The target is a peptidase C39 domain-containing protein from Acinetobacter.

Target sequence: MCSASVQHIPDNIQSSISKLKVGSIESNSSNIAFIIASAITAKYDKQIDLDLITVYLQAQRNQKNFHYSLLDIKKTFENFNISVEAKKNASPFDLLNLSNEILISIDQQDQLFALVGSSQEYVYLIYGIMNRKALICPLKKSLFIQNFTTNKFLILR

Starting minibinder sequence: MSKEFKAFKIAFDALIAGGGDEAKLRKIVAEAYGPEAAAKIFLIAKYLASKAGKSNYSEEELKELFKEFKKMVKKVKKNEKQQ

All structures and all effects of sequence changes described here were inferred from computational predictions, not measured.

## Candidate 1: positions 72 and 79

Changing Met72 to Ile and Asn79 to Met, both in the binder's fourth helix, was predicted to impair binding. In the starting design, the first reference, Met72 lay against target Asp51, Leu52 and Val55. Binder Asn79 touched target Leu52 and Phe80 and hydrogen-bonded to target Tyr56 and the backbone of target Asn79. The candidate could not be placed reliably. Isoleucine's shorter reach or the loss of the hydrogen-bonding amide could have been responsible.

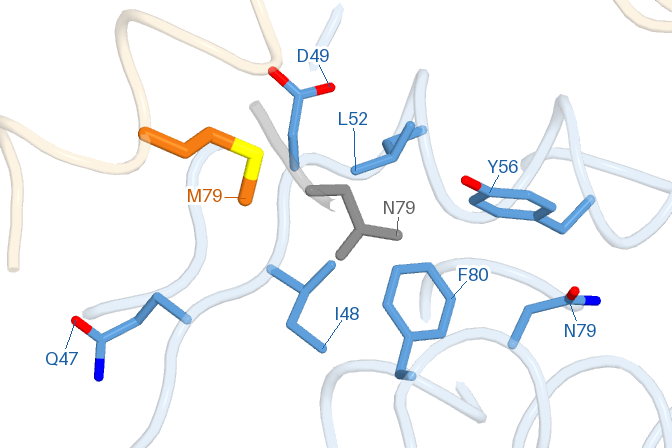
Asn79 to Met near target Leu52, Tyr56, Asn79 and Phe80, with the old side chain gray, the new one orange and target residues blue. In every panel, a dashed line is a polar contact in that particular model; the text goes by what most predictions agree on, which may be fewer bonds.

## Candidate 2: positions 15 and 46

Leu15 to Ile in the first helix and Lys46 to Leu in the third together came out behind in the prediction. Leu15 had only grazed target Gln63, and binder Lys46 had brushed target Gln58, Ala59 and Arg61. The modelled binding mode became uncertain, which such light contacts did little to explain. The starting design remained the reference.

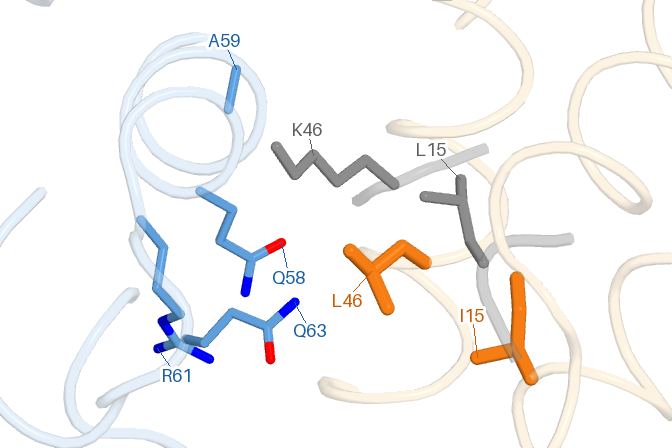
Lys46 to Leu and Leu15 to Ile, with target Gln58, Ala59, Arg61 and Gln63.

## Candidate 3: positions 10 and 47

Ile10 to Thr and Tyr47 to Met gave a large predicted gain. Position 10, in the first helix, had no lasting contact with the target in either form. In the third helix, Tyr47 had rested on target Thr54 and Val55, whereas the flexible methionine reached target Ile25, Asp51 and Val55.

The binder shifted, bringing its Lys40 against target Val55, Tyr56 and Ala59. Binder Leu43 left target Val55 and Tyr56, and binder Ser50 lost its hydrogen bond to target Gln58. The new fit may have explained the gain, but neither change could be credited alone. Both were carried into the new reference.

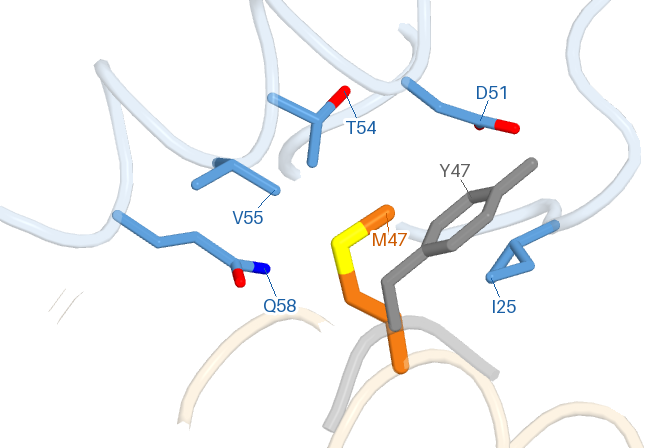
Tyr47 to Met among target Ile25, Asp51, Thr54 and Val55.

## Candidate 4: positions 75 and 83

With Lys75 to Pro and Gln83 to Asp, the binder was predicted to bind much worse. Lys75 had formed a salt bridge with target Asp49 and leaned on target Leu52. The terminal Gln83 had touched target Asn79 and hydrogen-bonded to its backbone. No dependable complex emerged, and the reference stood. Proline removed a positive charge and probably distorted the fourth helix, though Asp83 may also have contributed.

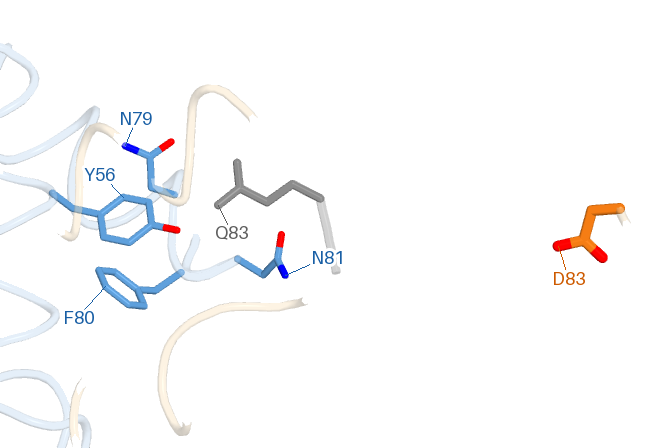
Gln83 to Asp near target Tyr56, Asn79, Phe80 and Asn81.

## Candidate 5: positions 44 and 72

The pairing of Ile44 to Val with Met72 to Arg was expected to reduce affinity sharply. Ile44, in the third helix, had scarcely reached target Val55, while Met72 had covered target Asp51 and Leu52. The binder's position was left unresolved, and neither change was kept. Although arginine can pair with aspartate, its charge may have been a poor match for the neighboring leucine.

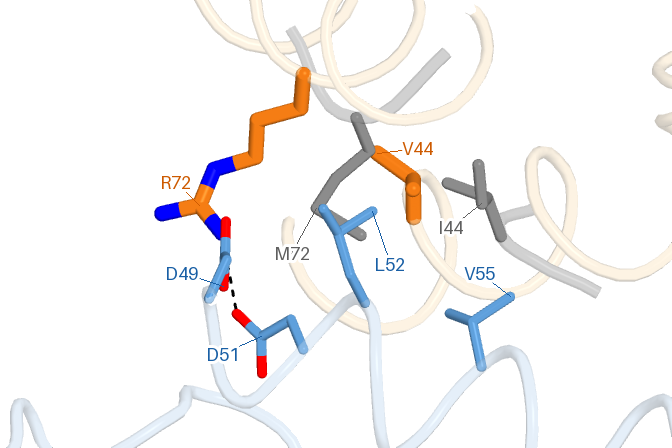
Met72 to Arg and Ile44 to Val beside target Asp49, Asp51, Leu52 and Val55.

## Candidate 6: position 51

Lys51 to Asn, made alone, produced a large predicted loss. The long lysine had stretched from the third helix to target loop residues Ser24 and Ile25. With asparagine, the model found no convincing placement, perhaps because the shorter side chain could not span that gap in the arrangement adopted with Met47. The reference kept Lys51.

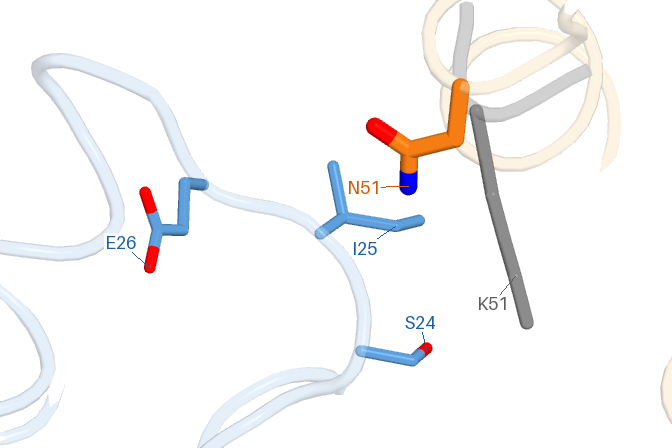
Lys51 to Asn near target Ser24, Ile25 and Glu26.

## Candidate 7: positions 47 and 79

Met47 to Tyr, combined with Asn79 to Tyr, came out far behind in the prediction. Tyr47 gave up methionine's contact with target Ile25, lay on target Thr54 and Val55, and hydrogen-bonded to target Asp51. Tyr79 met target Leu52 and Phe80 and still bonded to the backbone of target Asn79, but lacked asparagine's hydrogen bond to target Tyr56.

The binder moved. Its Leu43 regained target Tyr56 and its Lys75 paired with target Asp51, while its Lys40 left target Val55 and Ala59 and its Lys51 left target Ser24. The new contacts apparently did not make up for the old, and the reference stayed.

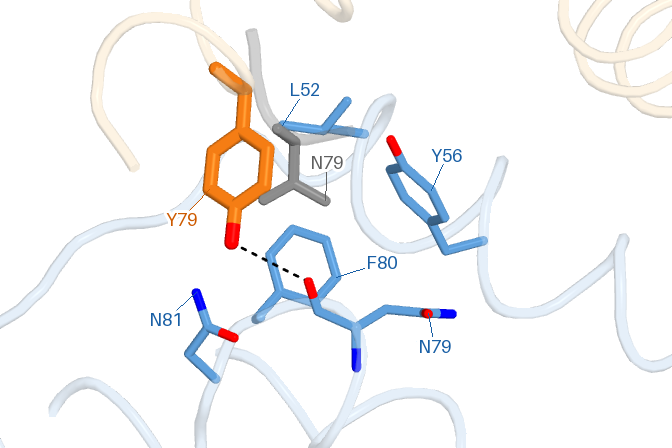
Asn79 to Tyr with target Leu52, Tyr56, Asn79 and Phe80.

## Candidate 8: positions 47 and 51

Together, Met47 to Tyr and Lys51 to Asn were predicted to improve binding. Both positions left target Ile25 and turned to target Gln58 as the binder shifted. Tyr47 sat against target Val55 and Gln58, and Asn51 hydrogen-bonded to that glutamine. Binder Lys40 traded target Val55 and Ala59 for target Asn79, binder Leu43 met target Tyr56, and binder Lys46 met target Ala59. Binder Asn79 lost its hydrogen bond to target Tyr56.

This candidate differed from candidate 6 only at position 47, so the value of Asn51 depended on its neighbor one helical turn away. The tyrosine plausibly supported an arrangement in which the short amide could reach its partner. The candidate became the reference, carrying Thr10, Tyr47 and Asn51.

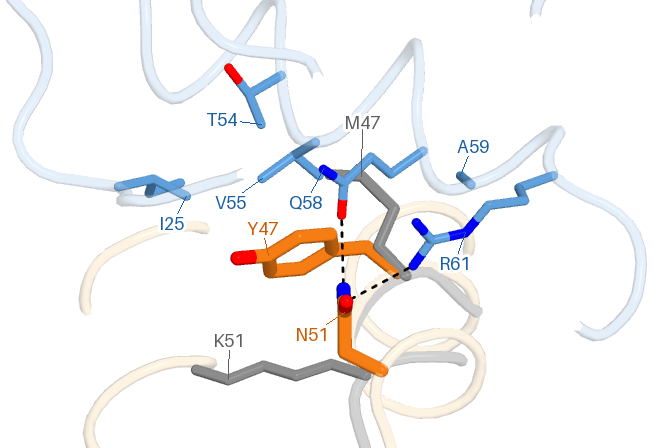
Met47 to Tyr and Lys51 to Asn, with target Ile25, Thr54, Val55 and Gln58.

## Candidate 9: positions 24 and 72

Lys24 to Glu and Met72 to Arg were predicted to impair binding severely. Lys24, in the second helix, had no regular partner on the target, whereas Met72 had lain across target Asp51, Leu52 and Val55. The candidate had no well-defined binding mode and was dropped. Position 72 was the likelier cause, though the charge reversal at 24 could have acted indirectly.

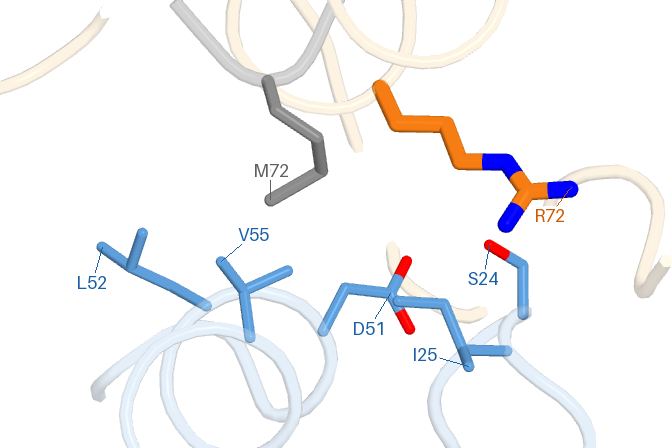
Met72 to Arg near target Ile25, Asp51, Leu52 and Val55.

## Candidate 10: position 72

On its own, Met72 to Arg was expected to reduce affinity greatly. Methionine's fit against target Asp51, Leu52 and Val55 gave way to an uncertain complex, so this change sufficed for a predicted loss. The target's leucine and valine probably needed an uncharged partner more than its aspartate needed a positive one. Met72 was retained.

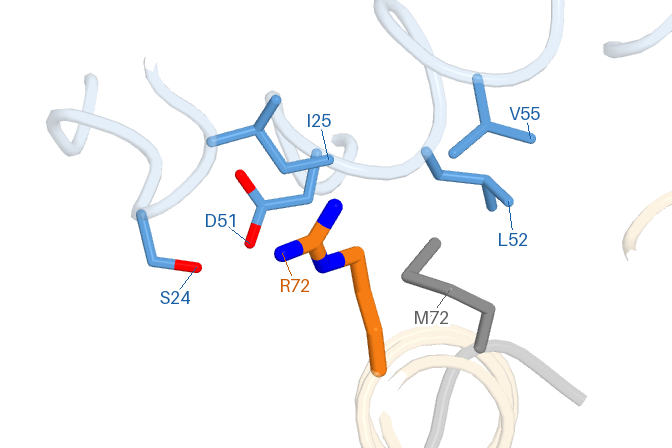
Met72 to Arg facing target Asp51, Leu52 and Val55.

## Candidate 11: positions 72 and 79

When Met72 to Arg was joined by Asn79 to Tyr, the predicted loss was large. This time the complex could be modelled. Arg72 only skimmed target Leu52 and Val55 and made no salt bridge with target Asp51. Tyr79 touched target Phe80 and hydrogen-bonded to its backbone, but lost asparagine's contact with target Leu52. Binder Lys46 also left target Ala59, and binder Val76 left target Tyr56. The hydrophobic patch appeared less well covered, and the reference was unchanged.

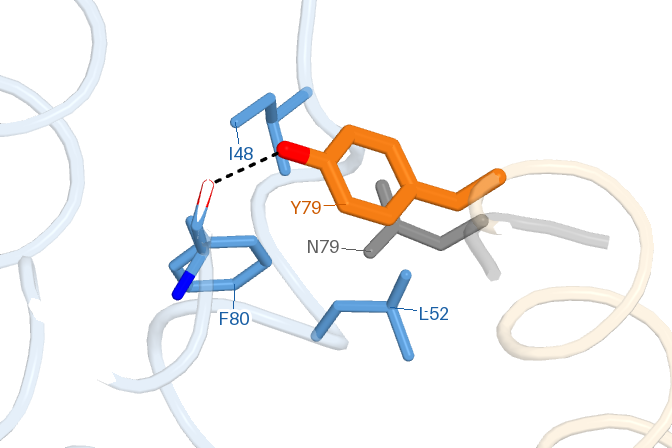
Asn79 to Tyr beside target Ile48, Leu52 and Phe80.

## Candidate 12: positions 72 and 79

Met72 to Tyr with Asn79 to Trp left predicted binding about the same. Tyr72 kept target Val55 and exchanged target Asp51 and Leu52 for Ile25. Trp79 left target Leu52, spread over target Lys46, Ile48 and Phe80, and hydrogen-bonded to the Phe80 backbone. Binder Val76 moved from target Tyr56 to Leu52, binder Lys40 bonded to target Asn81, and binder Lys75 lost its salt bridge to target Asp51. The two aromatic rings seemed tolerable, with new contacts offsetting lost ones, but were not carried forward.

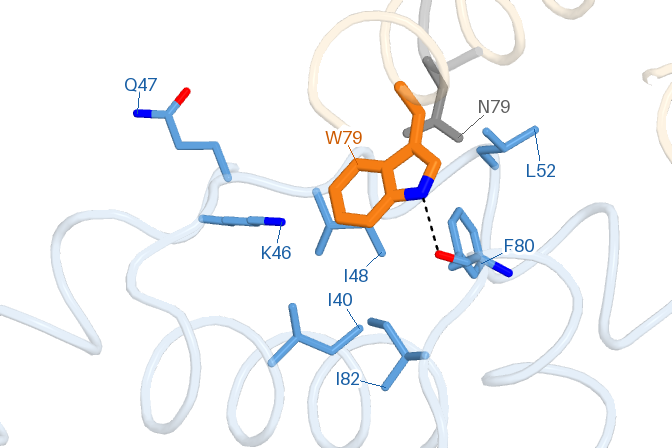
Asn79 to Trp among target Lys46, Ile48, Leu52 and Phe80.

## Candidate 13: positions 51 and 80

A candidate with Asn51 to Ser and Glu80 to Arg was predicted to bind far worse. Asn51 had hydrogen-bonded to target Gln58, while Glu80, in the fourth helix, had made only glancing contact with target Asn79. The model could not settle on a placement. Serine may have been too short to reach the glutamine, but the charge reversal was not tested separately. Neither change was adopted.

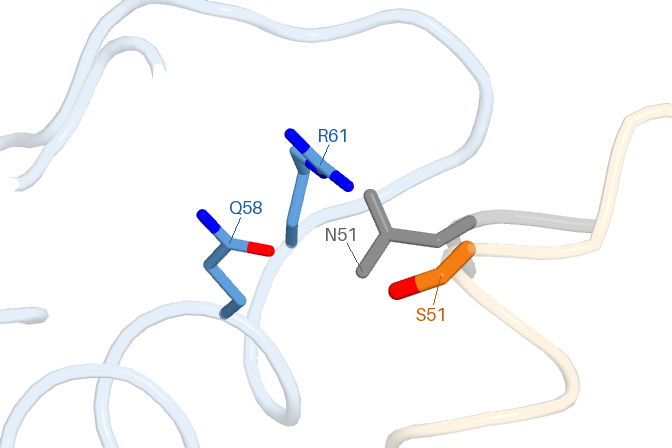
Asn51 to Ser near target Gln58 and Arg61.

## Candidate 14: position 44

Ile44 to Leu fell far behind the reference in the prediction. Isoleucine's marginal contact with target Val55 did not explain why the whole complex became uncertain. Leucine has the same size but branches differently, so it may have disturbed the binder's own packing. Ile44 stayed.

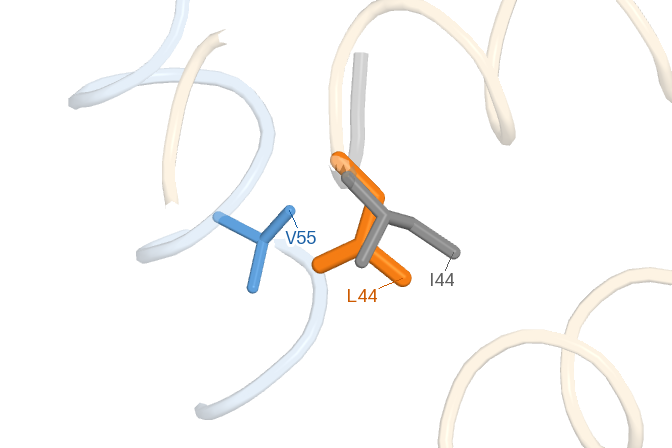
Ile44 to Leu next to target Val55.

## Candidate 15: position 22

Glu22 to Asp was expected to enhance affinity. The change shortened an acidic side chain in the second helix, and neither residue made consistent contact with the target. The contacts therefore offered no explanation, although an indirect effect on the binder's fold was possible. Asp22 became part of the new reference.

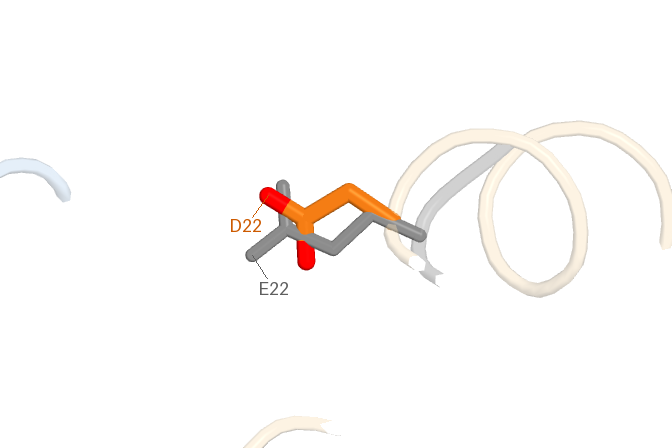
Glu22 to Asp, with no target residue close enough to be drawn.

## Candidate 16: positions 56 and 79

Asn56 to Glu together with Asn79 to Tyr brought a steep predicted loss. Position 56, in a binder loop, did not engage the target before or after. Tyr79 kept asparagine's contacts with target Leu52 and Phe80 and added a hydrogen bond to the Phe80 backbone. However, binder Lys46 lost target Ala59 and binder Val76 lost target Tyr56, as in candidate 11. The local addition may have cost some fit elsewhere, though the loop change could also have mattered. The reference held.

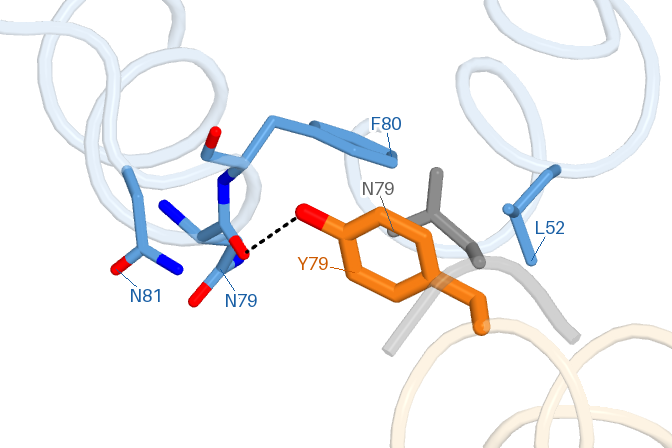
Asn79 to Tyr with target Leu52, Asn79, Phe80 and Asn81.

## Candidate 17: position 72

Met72 to Arg, now in the design carrying Asp22, was predicted to bind much worse. No trustworthy arrangement replaced the one in which methionine covered target Asp51, Leu52 and Val55. This echoed candidate 10 and again suggested that the patch disfavored arginine's charge. The reference kept methionine.

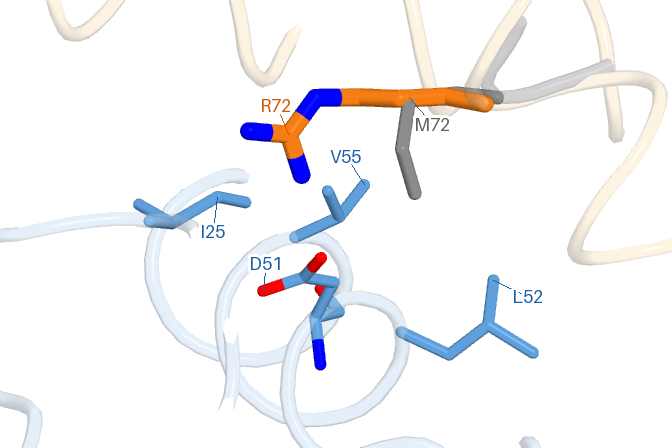
Met72 to Arg alongside target Ile25, Asp51, Leu52 and Val55.

## Candidate 18: positions 42 and 79

Phe42 to Leu plus Asn79 to Tyr came out roughly level in the prediction. Position 42, in the third helix, made no sustained target contact either way. Tyr79 preserved the contacts with target Leu52 and Phe80, extended to target Lys46 and Ile48, and hydrogen-bonded to that lysine and the Phe80 backbone. As in candidate 12, a ring reaching target Lys46 and Ile48 was tolerated, though any benefit might have been masked by the accompanying change. The reference was not replaced.

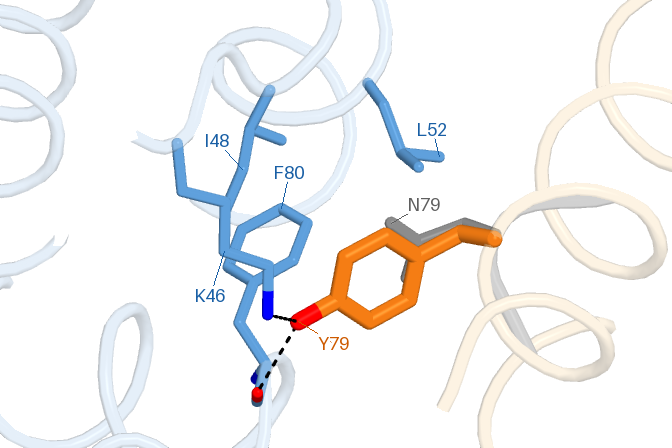
Asn79 to Tyr among target Lys46, Ile48, Leu52 and Phe80.

## Candidate 19: position 75

Lys75 to Leu was expected to reduce affinity substantially. Lysine had rested against target Asp49 and Leu52 and formed salt bridges with target Asp49 and Asp51. With leucine, the binder had no reliable placement, and the change was discarded. Because leucine suits a helix well, the missing positive charge was the likeliest cause, as it may partly have been with proline in candidate 4.

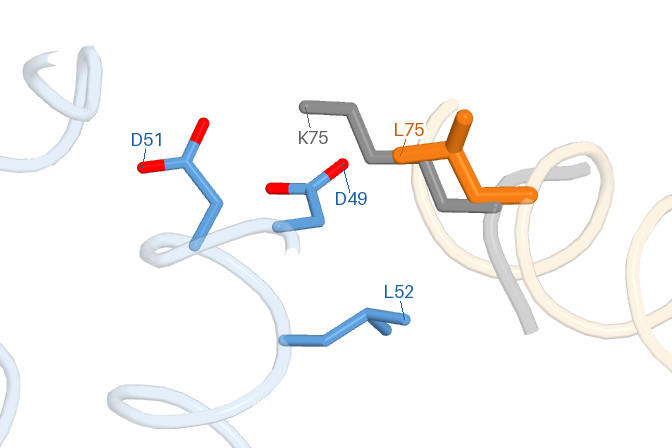
Lys75 to Leu facing target Asp49, Asp51 and Leu52.

## The final design and what the target favored

Candidate 15 was the best design overall, with a confidently modelled interface and much better predicted binding than the start. It differed from the starting sequence by Ile10 to Thr, Glu22 to Asp and Lys51 to Asn.

Final sequence: MSKEFKAFKTAFDALIAGGGDDAKLRKIVAEAYGPEAAAKIFLIAKYLASNAGKSNYSEEELKELFKEFKKMVKKVKKNEKQQ

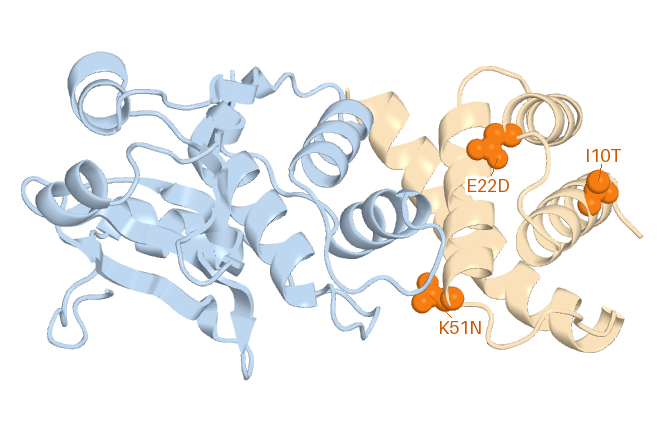
The whole final complex, with the target pale blue, the binder pale orange and the side chains that differ from the start as orange spheres.

The predictions favored a binder whose third and fourth helices covered target Leu52, Val55, Tyr56 and Phe80, with polar partners around the edges. In the fourth helix, that meant an uncharged, largely hydrophobic residue at 72, such as methionine, and a positive Lys75 for target Asp49 and Asp51. Binder Val76 lay on target Tyr56, and binder Asn79 on target Leu52 and Phe80. Aromatic rings at 79, always tried with another change, at best matched asparagine.

In the third helix, the predictions favored the aromatic Tyr47 on target Val55 and Gln58, paired with the amide of Asn51, which hydrogen-bonded to that glutamine. In the final model, binder Ser50 bonded to the backbone of target Gln58, and the Asn51 backbone to target Lys64. Binder Lys40, Leu43 and Lys46 supplied packing across target Tyr56 and Ala59, with Lys40 also bonding to the backbone of target Asn79.

The changes to avoid, according to the predictions, were arginine at 72, loss of the charge at 75, leucine in place of Ile44, and Asn51 paired with Met47 instead of Tyr47.